# Designing a minibinder against an archaeal DUF3227 protein

The target was a DUF3227 domain-containing protein from a Thermoproteota archaeon: MNEQEFHPDPEKLDFFLRQVVRPLGPGLMALMIRHLKKEFKDMNWIQVLLEHPSKFYELLSISLGGDERADLFIKMISAYLLTEFRVYFDAEELIASLRSGSKNYVKKFFMEVLKAMGEIRVVKL

The starting design was an 89-residue minibinder: MIKKIDDDDDELFKAREELLTLQNKLSISVLKNLSKEYPEEEVKKVVREYRRENLEYHKKKFENIAKEGKPSDELKKAMKEFLKFLEKN

The predicted pose of the binder on its target:
């Protein structure tokens, strides 16, 4: 089996961000996206997630005002992905992987999410 | 563990409950946190728009969950706090 190198499409990464904050509604979604981009500055926050997952968690926690809010956000993403895209993630495992800096699990998570988003769109038509 | 779920209604029902619970909790928490960093008028506009566009949506989602099963005590509490927050602000 060839080792696959993950090269996320920038448009799919931005689409993912917009989908996971979408449950907060259009006004709060827009403010939240702007706030996250402010805290990540010029960095691509998805690229930070994939290459520096513990740094991503730290910045997320700062942006949301603490680890508890960051954990709630990740749990909301997990519930959103299951209800909308039928993809299950153990939120505690994802939180632990982010905090520990485990790149392999985070990359697998992101690959499966992107795959499911394409499949679910086709089926829903 | 990462896996694709088939059409198991019990797991989807639990996930729908959890999503609404977390949406309500996180929305309040995020809005309170962001109000410290953004102009009061901008935050007030976001709250008014959120109330106008999401109050009925969230109530409808709760009603649908209640028709399909028994809402958890945690969801009921989260909905009550969310509605109270929106009425107050």
């Amino acid at each position: 089996m060839n080792e696959q190198e993950f090269h996320p499409d920038p448009e799919k990464l931005d689409f993912f961000l917009r989908q996971v904050v979408r449950p907060l509604g259009p006004g709060l979604m827009a403010l939240m996206i702007r706030h996250l981009k402010k805290e990540f500055k010029d960095m691509n926050w998805i690229q930070v997630l994939l290459e520096h997952p513990s740094k991503f968690y730290e910045l997320l926690s700062i942006s949301l005002g603490g680890d508890e809010r960051a954990d709630l956000f990740i749990k909301m993403i997990s519930a959103y992905l299951l209800t909308e895209f039928r993809v299950y993630f153990d939120a505690e495992e994802l939180i632990a992987s982010l905090r520990s800096g485990s790149k392999n699990y985070v990359k697998k998570f992101f690959m499966e999410v992107l795959k499911a988003m394409g499949e679910i769109r086709v089926v829903k038509l | 563990m990462i896996k694709k779920i088939d059409d198991d209604d019990d797991e989807l029902f639990k996930a729908r409950e959890e999503l609404l619970t977390l949406q309500n909790k996180l929305s309040i928490s995020v809005l309170k946190n962001l109000s410290k960093e953004y102009p009061e008028e901008e935050v007030k506009k976001v709250v008014r728009e959120y109330r106008r566009e999401n109050l009925e949506y969230h109530k409808k989602k709760f009603e649908n969950i209640a028709k399909e099963g028994k809402p958890s005590d945690e969801l009921k509490k989260a909905m009550k706090e969310f509605l109270k927050f929106l009425e107050k602000n």

The site was mostly helical, with nonpolar target residues such as L24, L28, L31, M76 and L82 bordered by R34, R69 and R86. The binder's first helix lay along this surface, its second approached target L24 and P26, and its N-terminal tail ran beside target R86 and Y88 toward F109.

All structures and binding effects described here were computed, not measured in a laboratory. Each variant was compared with the parent sequence, meaning the best design up to that point.

## 1. L12M and L19P

The variant with L12M and L19P was predicted to bind far more weakly than the parent sequence. Binder L12 had rested against target R86, and L19 against A79, Y80 and T83, but the variant could not be placed reliably. Proline lacks a backbone NH and probably disrupted the first helix, although the two swaps were not separated.

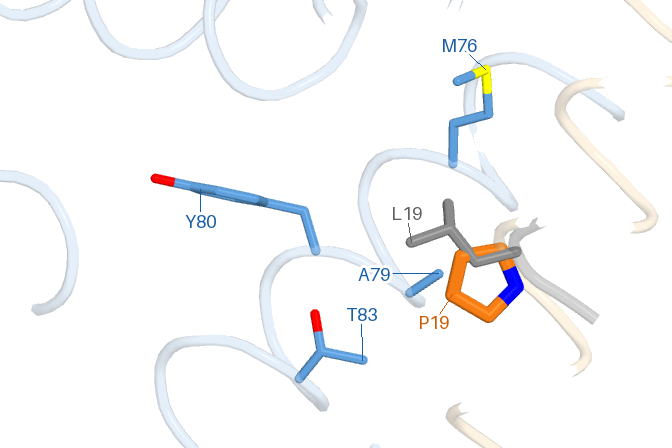
L19P near target M76, A79, Y80 and T83, with the old side chain gray, the new one orange and target residues blue. Dashes in these pictures mark polar contacts in a single prediction; the text goes by what most predictions agree on, which may be fewer bonds.

## 2. A15R

The binder was altered by A15R, and its predicted grip loosened greatly. The first-helix alanine had touched target L82, whereas the arginine variant had no dependable bound structure. A positive charge may have been unwelcome beside that leucine and the nearby target R86.

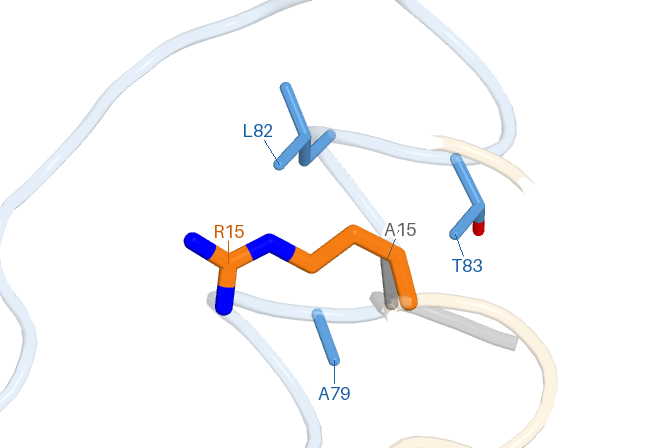
A15R with target A79, L82 and T83.

## 3. K4A

For predicted binding, K4A was inconsequential. The tail lysine had formed a salt bridge with target E119, while alanine only grazed target R86. The bridge seemed dispensable, perhaps because water competes well for exposed charges.

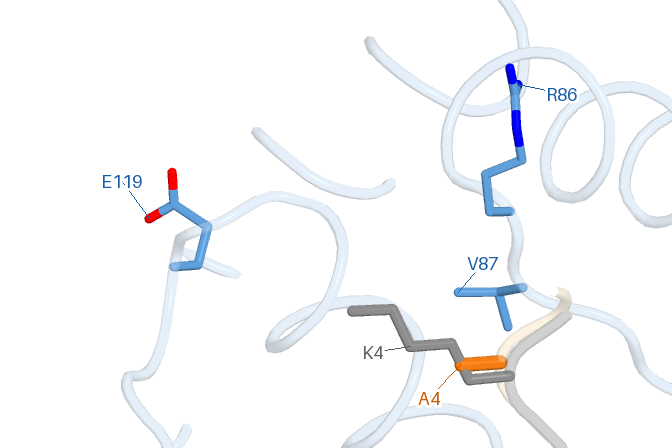
K4A with target R86, V87 and E119.

## 4. L22T

According to the prediction, L22T made the binder no better or worse at holding the target. Threonine kept the leucine's contacts with target K75 and M76, and binder K25 reached target L72. This first-helix position apparently did not require a large hydrophobic side chain.

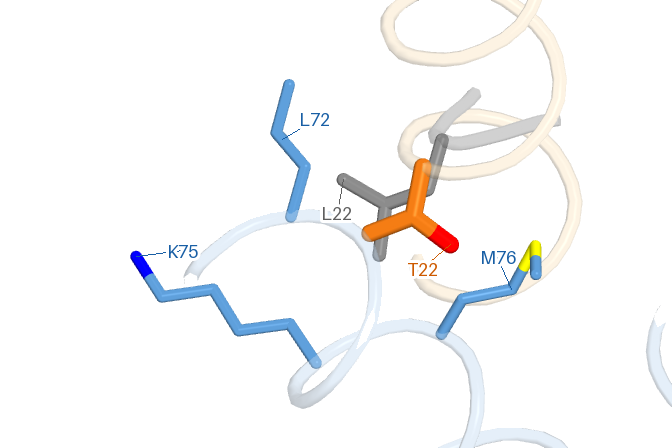
L22T with target L72, K75 and M76.

## 5. L34D and E42L

Our model estimated that L34D with E42L diminished binding sharply. Binder L34 had lain against target L31, and E42, on the second helix, had paired with target R34. No trustworthy complex emerged. Placing a charge against a leucine and removing a salt bridge could each have contributed.

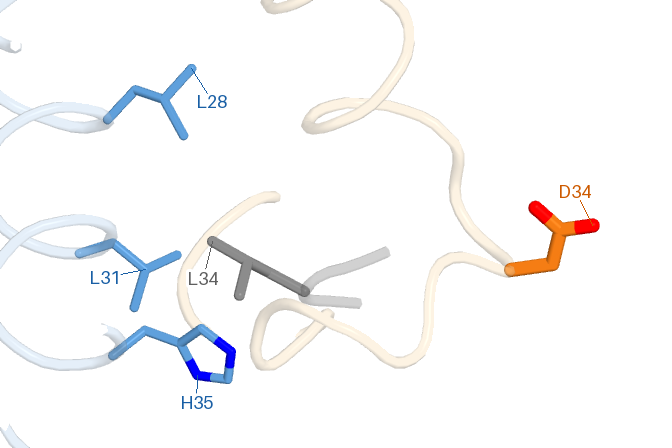
L34D laid onto the earlier design's pose, with target L28, L31 and H35.

## 6. A15W

With A15W, predicted affinity was neither raised nor lowered. Tryptophan kept the contact with target L82, added T83 and R86, and made a backbone hydrogen bond to T83. Meanwhile, binder L12 left target R86 and binder E18 left target A79, so gains and losses may have cancelled. Bulk alone was thus unlikely to explain the arginine result.

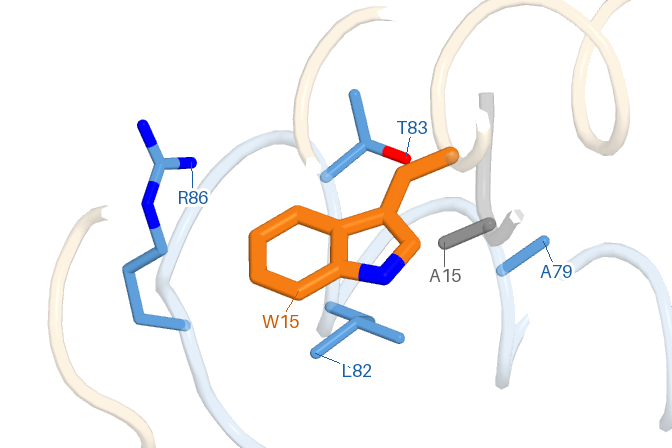
A15W with target A79, L82, T83 and R86.

## 7. I2K and I5V

The variant with I2K and I5V had weaker predicted binding than the parent sequence. Binder I2 had nestled among target F89, Y105, K108, F109 and E112, while I5 had touched L82 and Y88 and shared a backbone hydrogen bond with R86. Neither replacement held a stable contact. The tail probably depended on hydrophobic anchoring, though neither swap was tested alone.

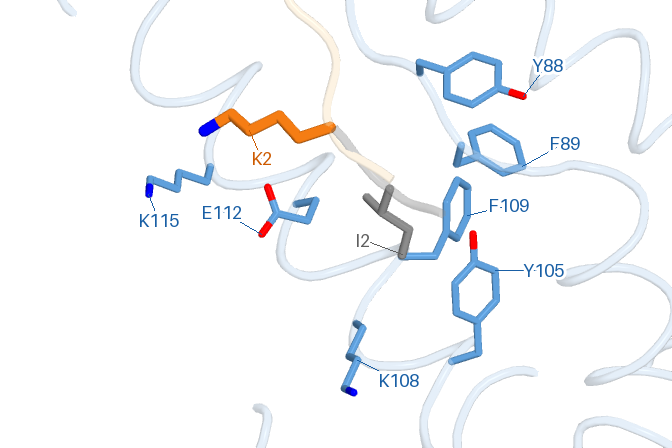
I2K with target residues including F89, Y105, K108, F109 and E112.

## 8. D6G and N54Q

The binder was altered by D6G and N54Q, and its predicted grip tightened greatly. In the tail, D6 had made no lasting contact, and glycine just brushed target R86. On the second helix, N54 had skimmed target G25, whereas the longer glutamine settled against L24 and G25. Extra reach, a more flexible tail or both may have helped. This variant became the parent sequence.

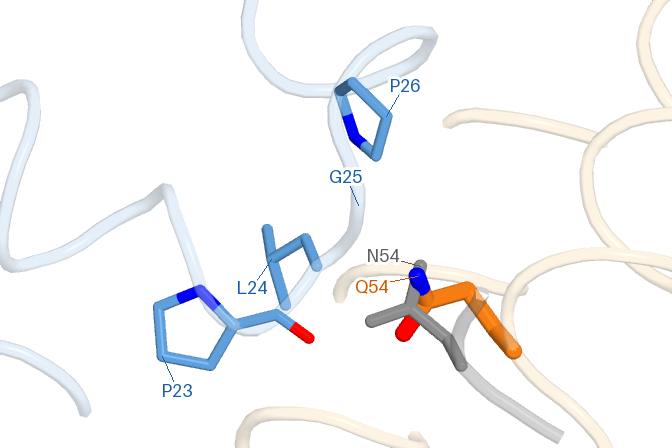
N54Q with target P23, L24, G25 and P26.

## 9. Y38K

For predicted binding, Y38K was very harmful. The tyrosine, in the loop after the first helix, had hydrogen-bonded to target R34 and H35, while lysine found no steady partner. Lysine cannot accept a hydrogen bond when charged, and R34 may have repelled it.

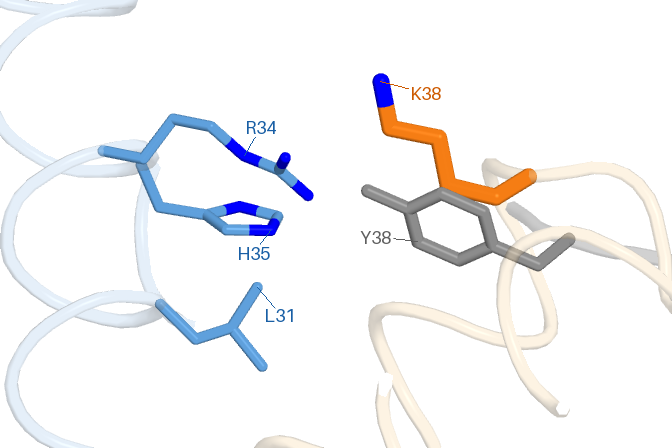
Y38K with target L31, R34 and H35.

## 10. L22V and L31Y

According to the prediction, L22V with L31Y left the binder about as good at holding the target. Valine kept target M76 and exchanged K75 for L72. Binder L31, also on the first helix, had touched target L28, but tyrosine made no persistent contact. That packing seemed expendable, unless other shifts compensated.

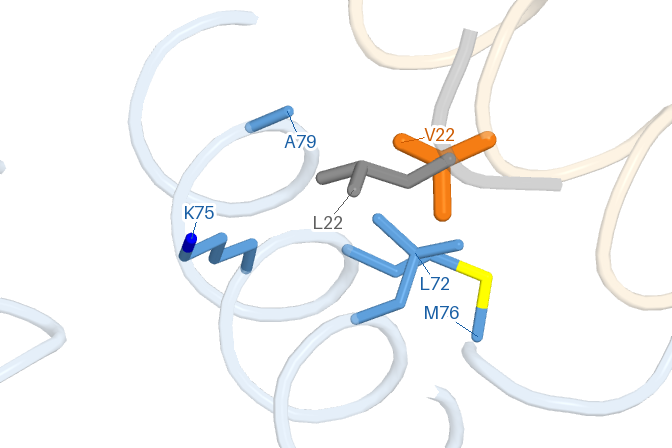
L22V with target L72, K75, M76 and A79.

## 11. N33Q

Our model estimated that N33Q boosted binding. The first-helix asparagine had hydrogen-bonded to target R69. Glutamine instead lay against target L31, S63, L64 and G65, and binder E37 gained a hydrogen bond to target H35. The additional methylene probably allowed a closer fit across this patch. The swap was carried into the parent sequence.

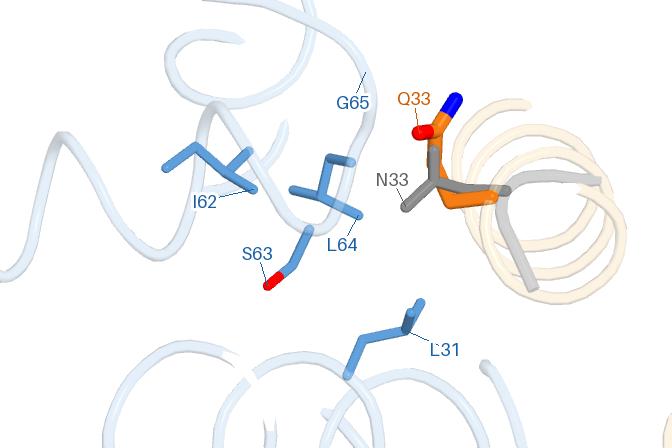
N33Q with target L31, S63, L64 and G65, the old binder laid onto the new pose.

## 12. L22K and Y50F

With L22K and Y50F, predicted affinity rose. Lysine retained the leucine's contacts with target L72, K75 and M76, presumably through its hydrocarbon stem. On the second helix, phenylalanine stayed against target L24 and G25 but lacked the tyrosine's hydrogen bond to the P23 backbone. These contacts did not explain the gain or assign it to either swap. Both joined the parent sequence.

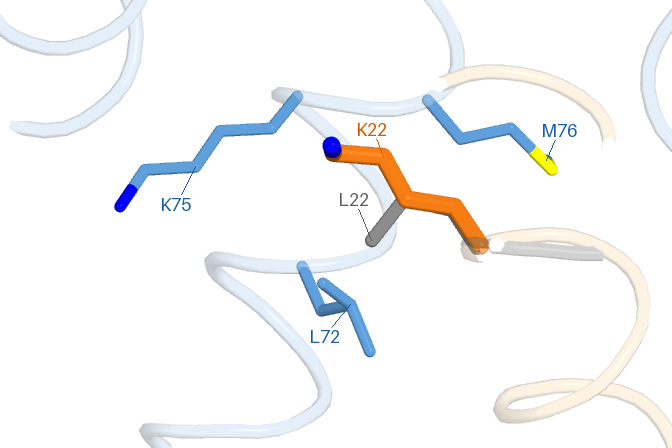
L22K with target L72, K75 and M76.

## 13. L19I and S27H

The variant with L19I and S27H was predicted to bind much more weakly than the parent sequence. Isoleucine kept the contacts with target A79, Y80 and T83. Where serine had only grazed target P23 and L24, histidine hydrogen-bonded to the P23 backbone and pressed on L24. However, binder F50 lost target L24, and binder Q23 lost target M76. Either swap might have disturbed the seating of the first helix.

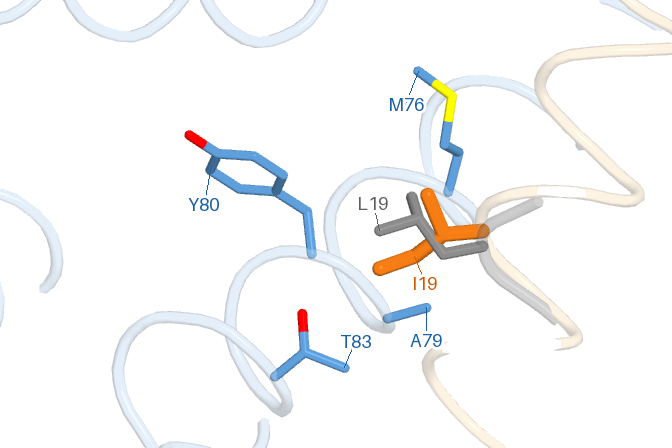
L19I with target M76, A79, Y80 and T83.

## 14. E37M

The binder was altered by E37M, and its predicted grip loosened markedly. Near the end of the first helix, glutamate had touched target L31, formed a salt bridge with R34 and hydrogen-bonded to H35. Methionine still touched these residues but made neither polar interaction, suggesting that the carboxylate mattered more than filling the space.

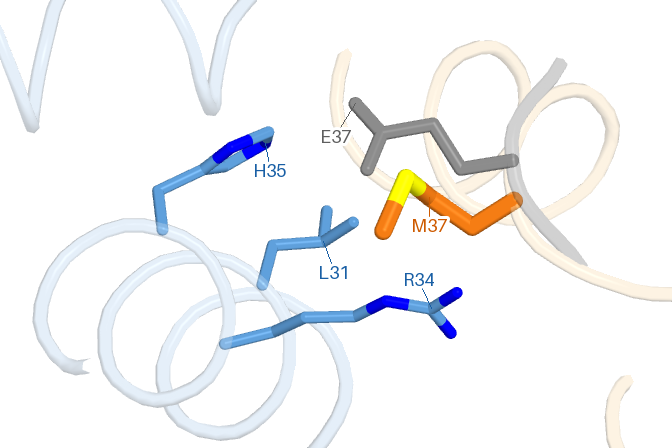
E37M with target L31, R34 and H35.

## 15. E37K and F50Q

For predicted binding, E37K with F50Q was strongly harmful. Lysine retained only target L31, losing R34 and H35. Glutamine left the phenylalanine's place on target L24 and G25 for P26. The result again fitted a need for the carboxylate at binder position 37, though losing the aromatic ring may also have counted.

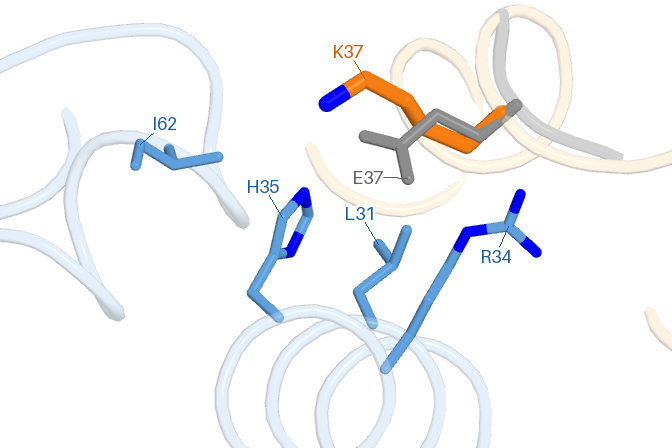
E37K with target L31, R34, H35 and I62.

## 16. A15V

According to the prediction, A15V neither improved nor impaired the binder's hold. Alanine had touched target L82 and made a backbone hydrogen bond to T83. Valine packed against A79, L82 and T83 without that bond, while binder L19 lost target T83. As with tryptophan, a larger uncharged side chain seemed to redistribute contacts without benefit.

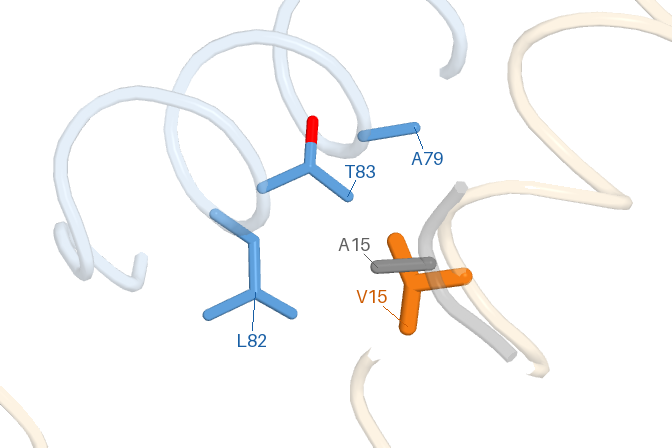
A15V with target A79, L82 and T83.

## 17. L12F and L26K

Our model estimated that L12F with L26K diminished binding severely. Binder L12 had leaned on target R86, and L26, midway along the first helix, had sat among target L24, L64, L72, F73 and M76. The variant had no reliable placement. Burying a charge in that hydrophobic pocket was the likelier cause, but L12F could not be excluded.

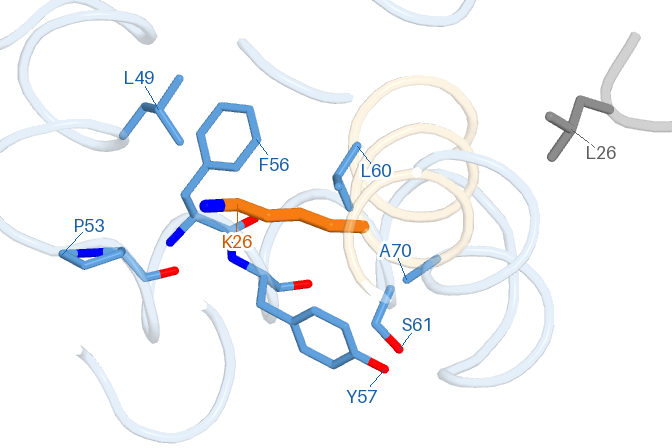
L26K laid onto the earlier design's pose, with target residues including L49, F56, Y57 and L60.

## 18. M1W and E11S

With M1W and E11S, predicted affinity fell steeply. Methionine had fitted against target Y105, K108, F109 and E112, whereas tryptophan touched E93 and Y105, and neighboring binder I2 lost its contacts with target V87 and V113 and its hydrogen bond to E112. On the first helix, E11 had only skimmed target L82, and serine made no stable contact. The rigid ring may have unseated the tail, although serine could also have weakened the helix.

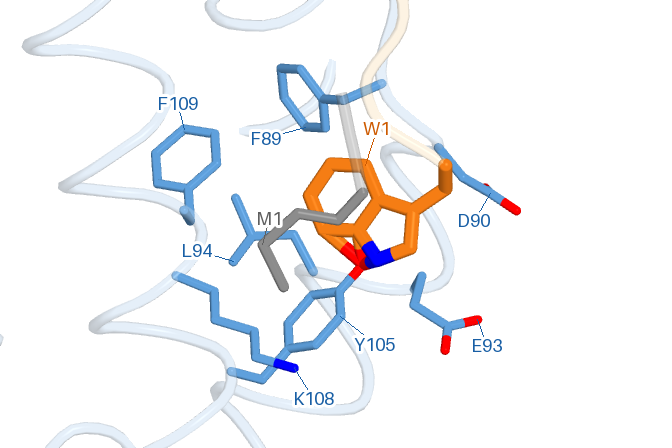
M1W with target residues including E93, Y105, K108 and F109.

## The final design and what the target wants

The best design overall, from variant 12, carried D6G, L22K, N33Q, Y50F and N54Q. It had a confidently modelled interface and was predicted to bind far better than the starting design.

Its sequence was: MIKKIGDDDDELFKAREELLTKQNKLSISVLKQLSKEYPEEEVKKVVREFRREQLEYHKKKFENIAKEGKPSDELKKAMKEFLKFLEKN

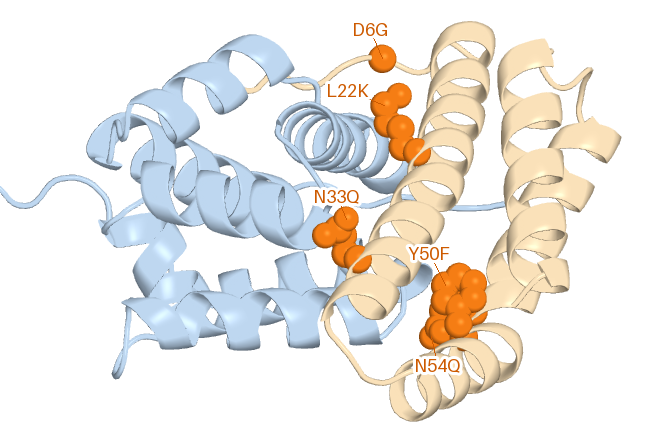
The final complex, with the target pale blue, the binder pale orange and side chains that differ from the start as orange spheres.

The predictions favored a hydrophobic face on the binder's first helix, with L19 against target A79, Y80 and T83, L26 in the pocket around target F73 and M76, and L34 against target L31. They also favored keeping M1, I2 and I5 as tail anchors near target F109 and L82. All these assignments rested on contacts and paired swaps.

Single swaps gave firmer evidence near the helix end. The predictions favored glutamine at binder position 33, glutamate at 37 and tyrosine at 38, the last two providing polar partners for target R34 and H35. On the second helix, F50 and Q54 covered the region around target G25, although each arrived with another swap.

Binder positions 4 and 22 were permissive, and position 15 accepted alanine, valine or tryptophan. The predictions argued against arginine at 15, lysine at 38 and removal of the carboxylate at 37. More tentatively, they disfavored proline within the first helix, charges at its hydrophobic anchors and a bulky ring at position 1.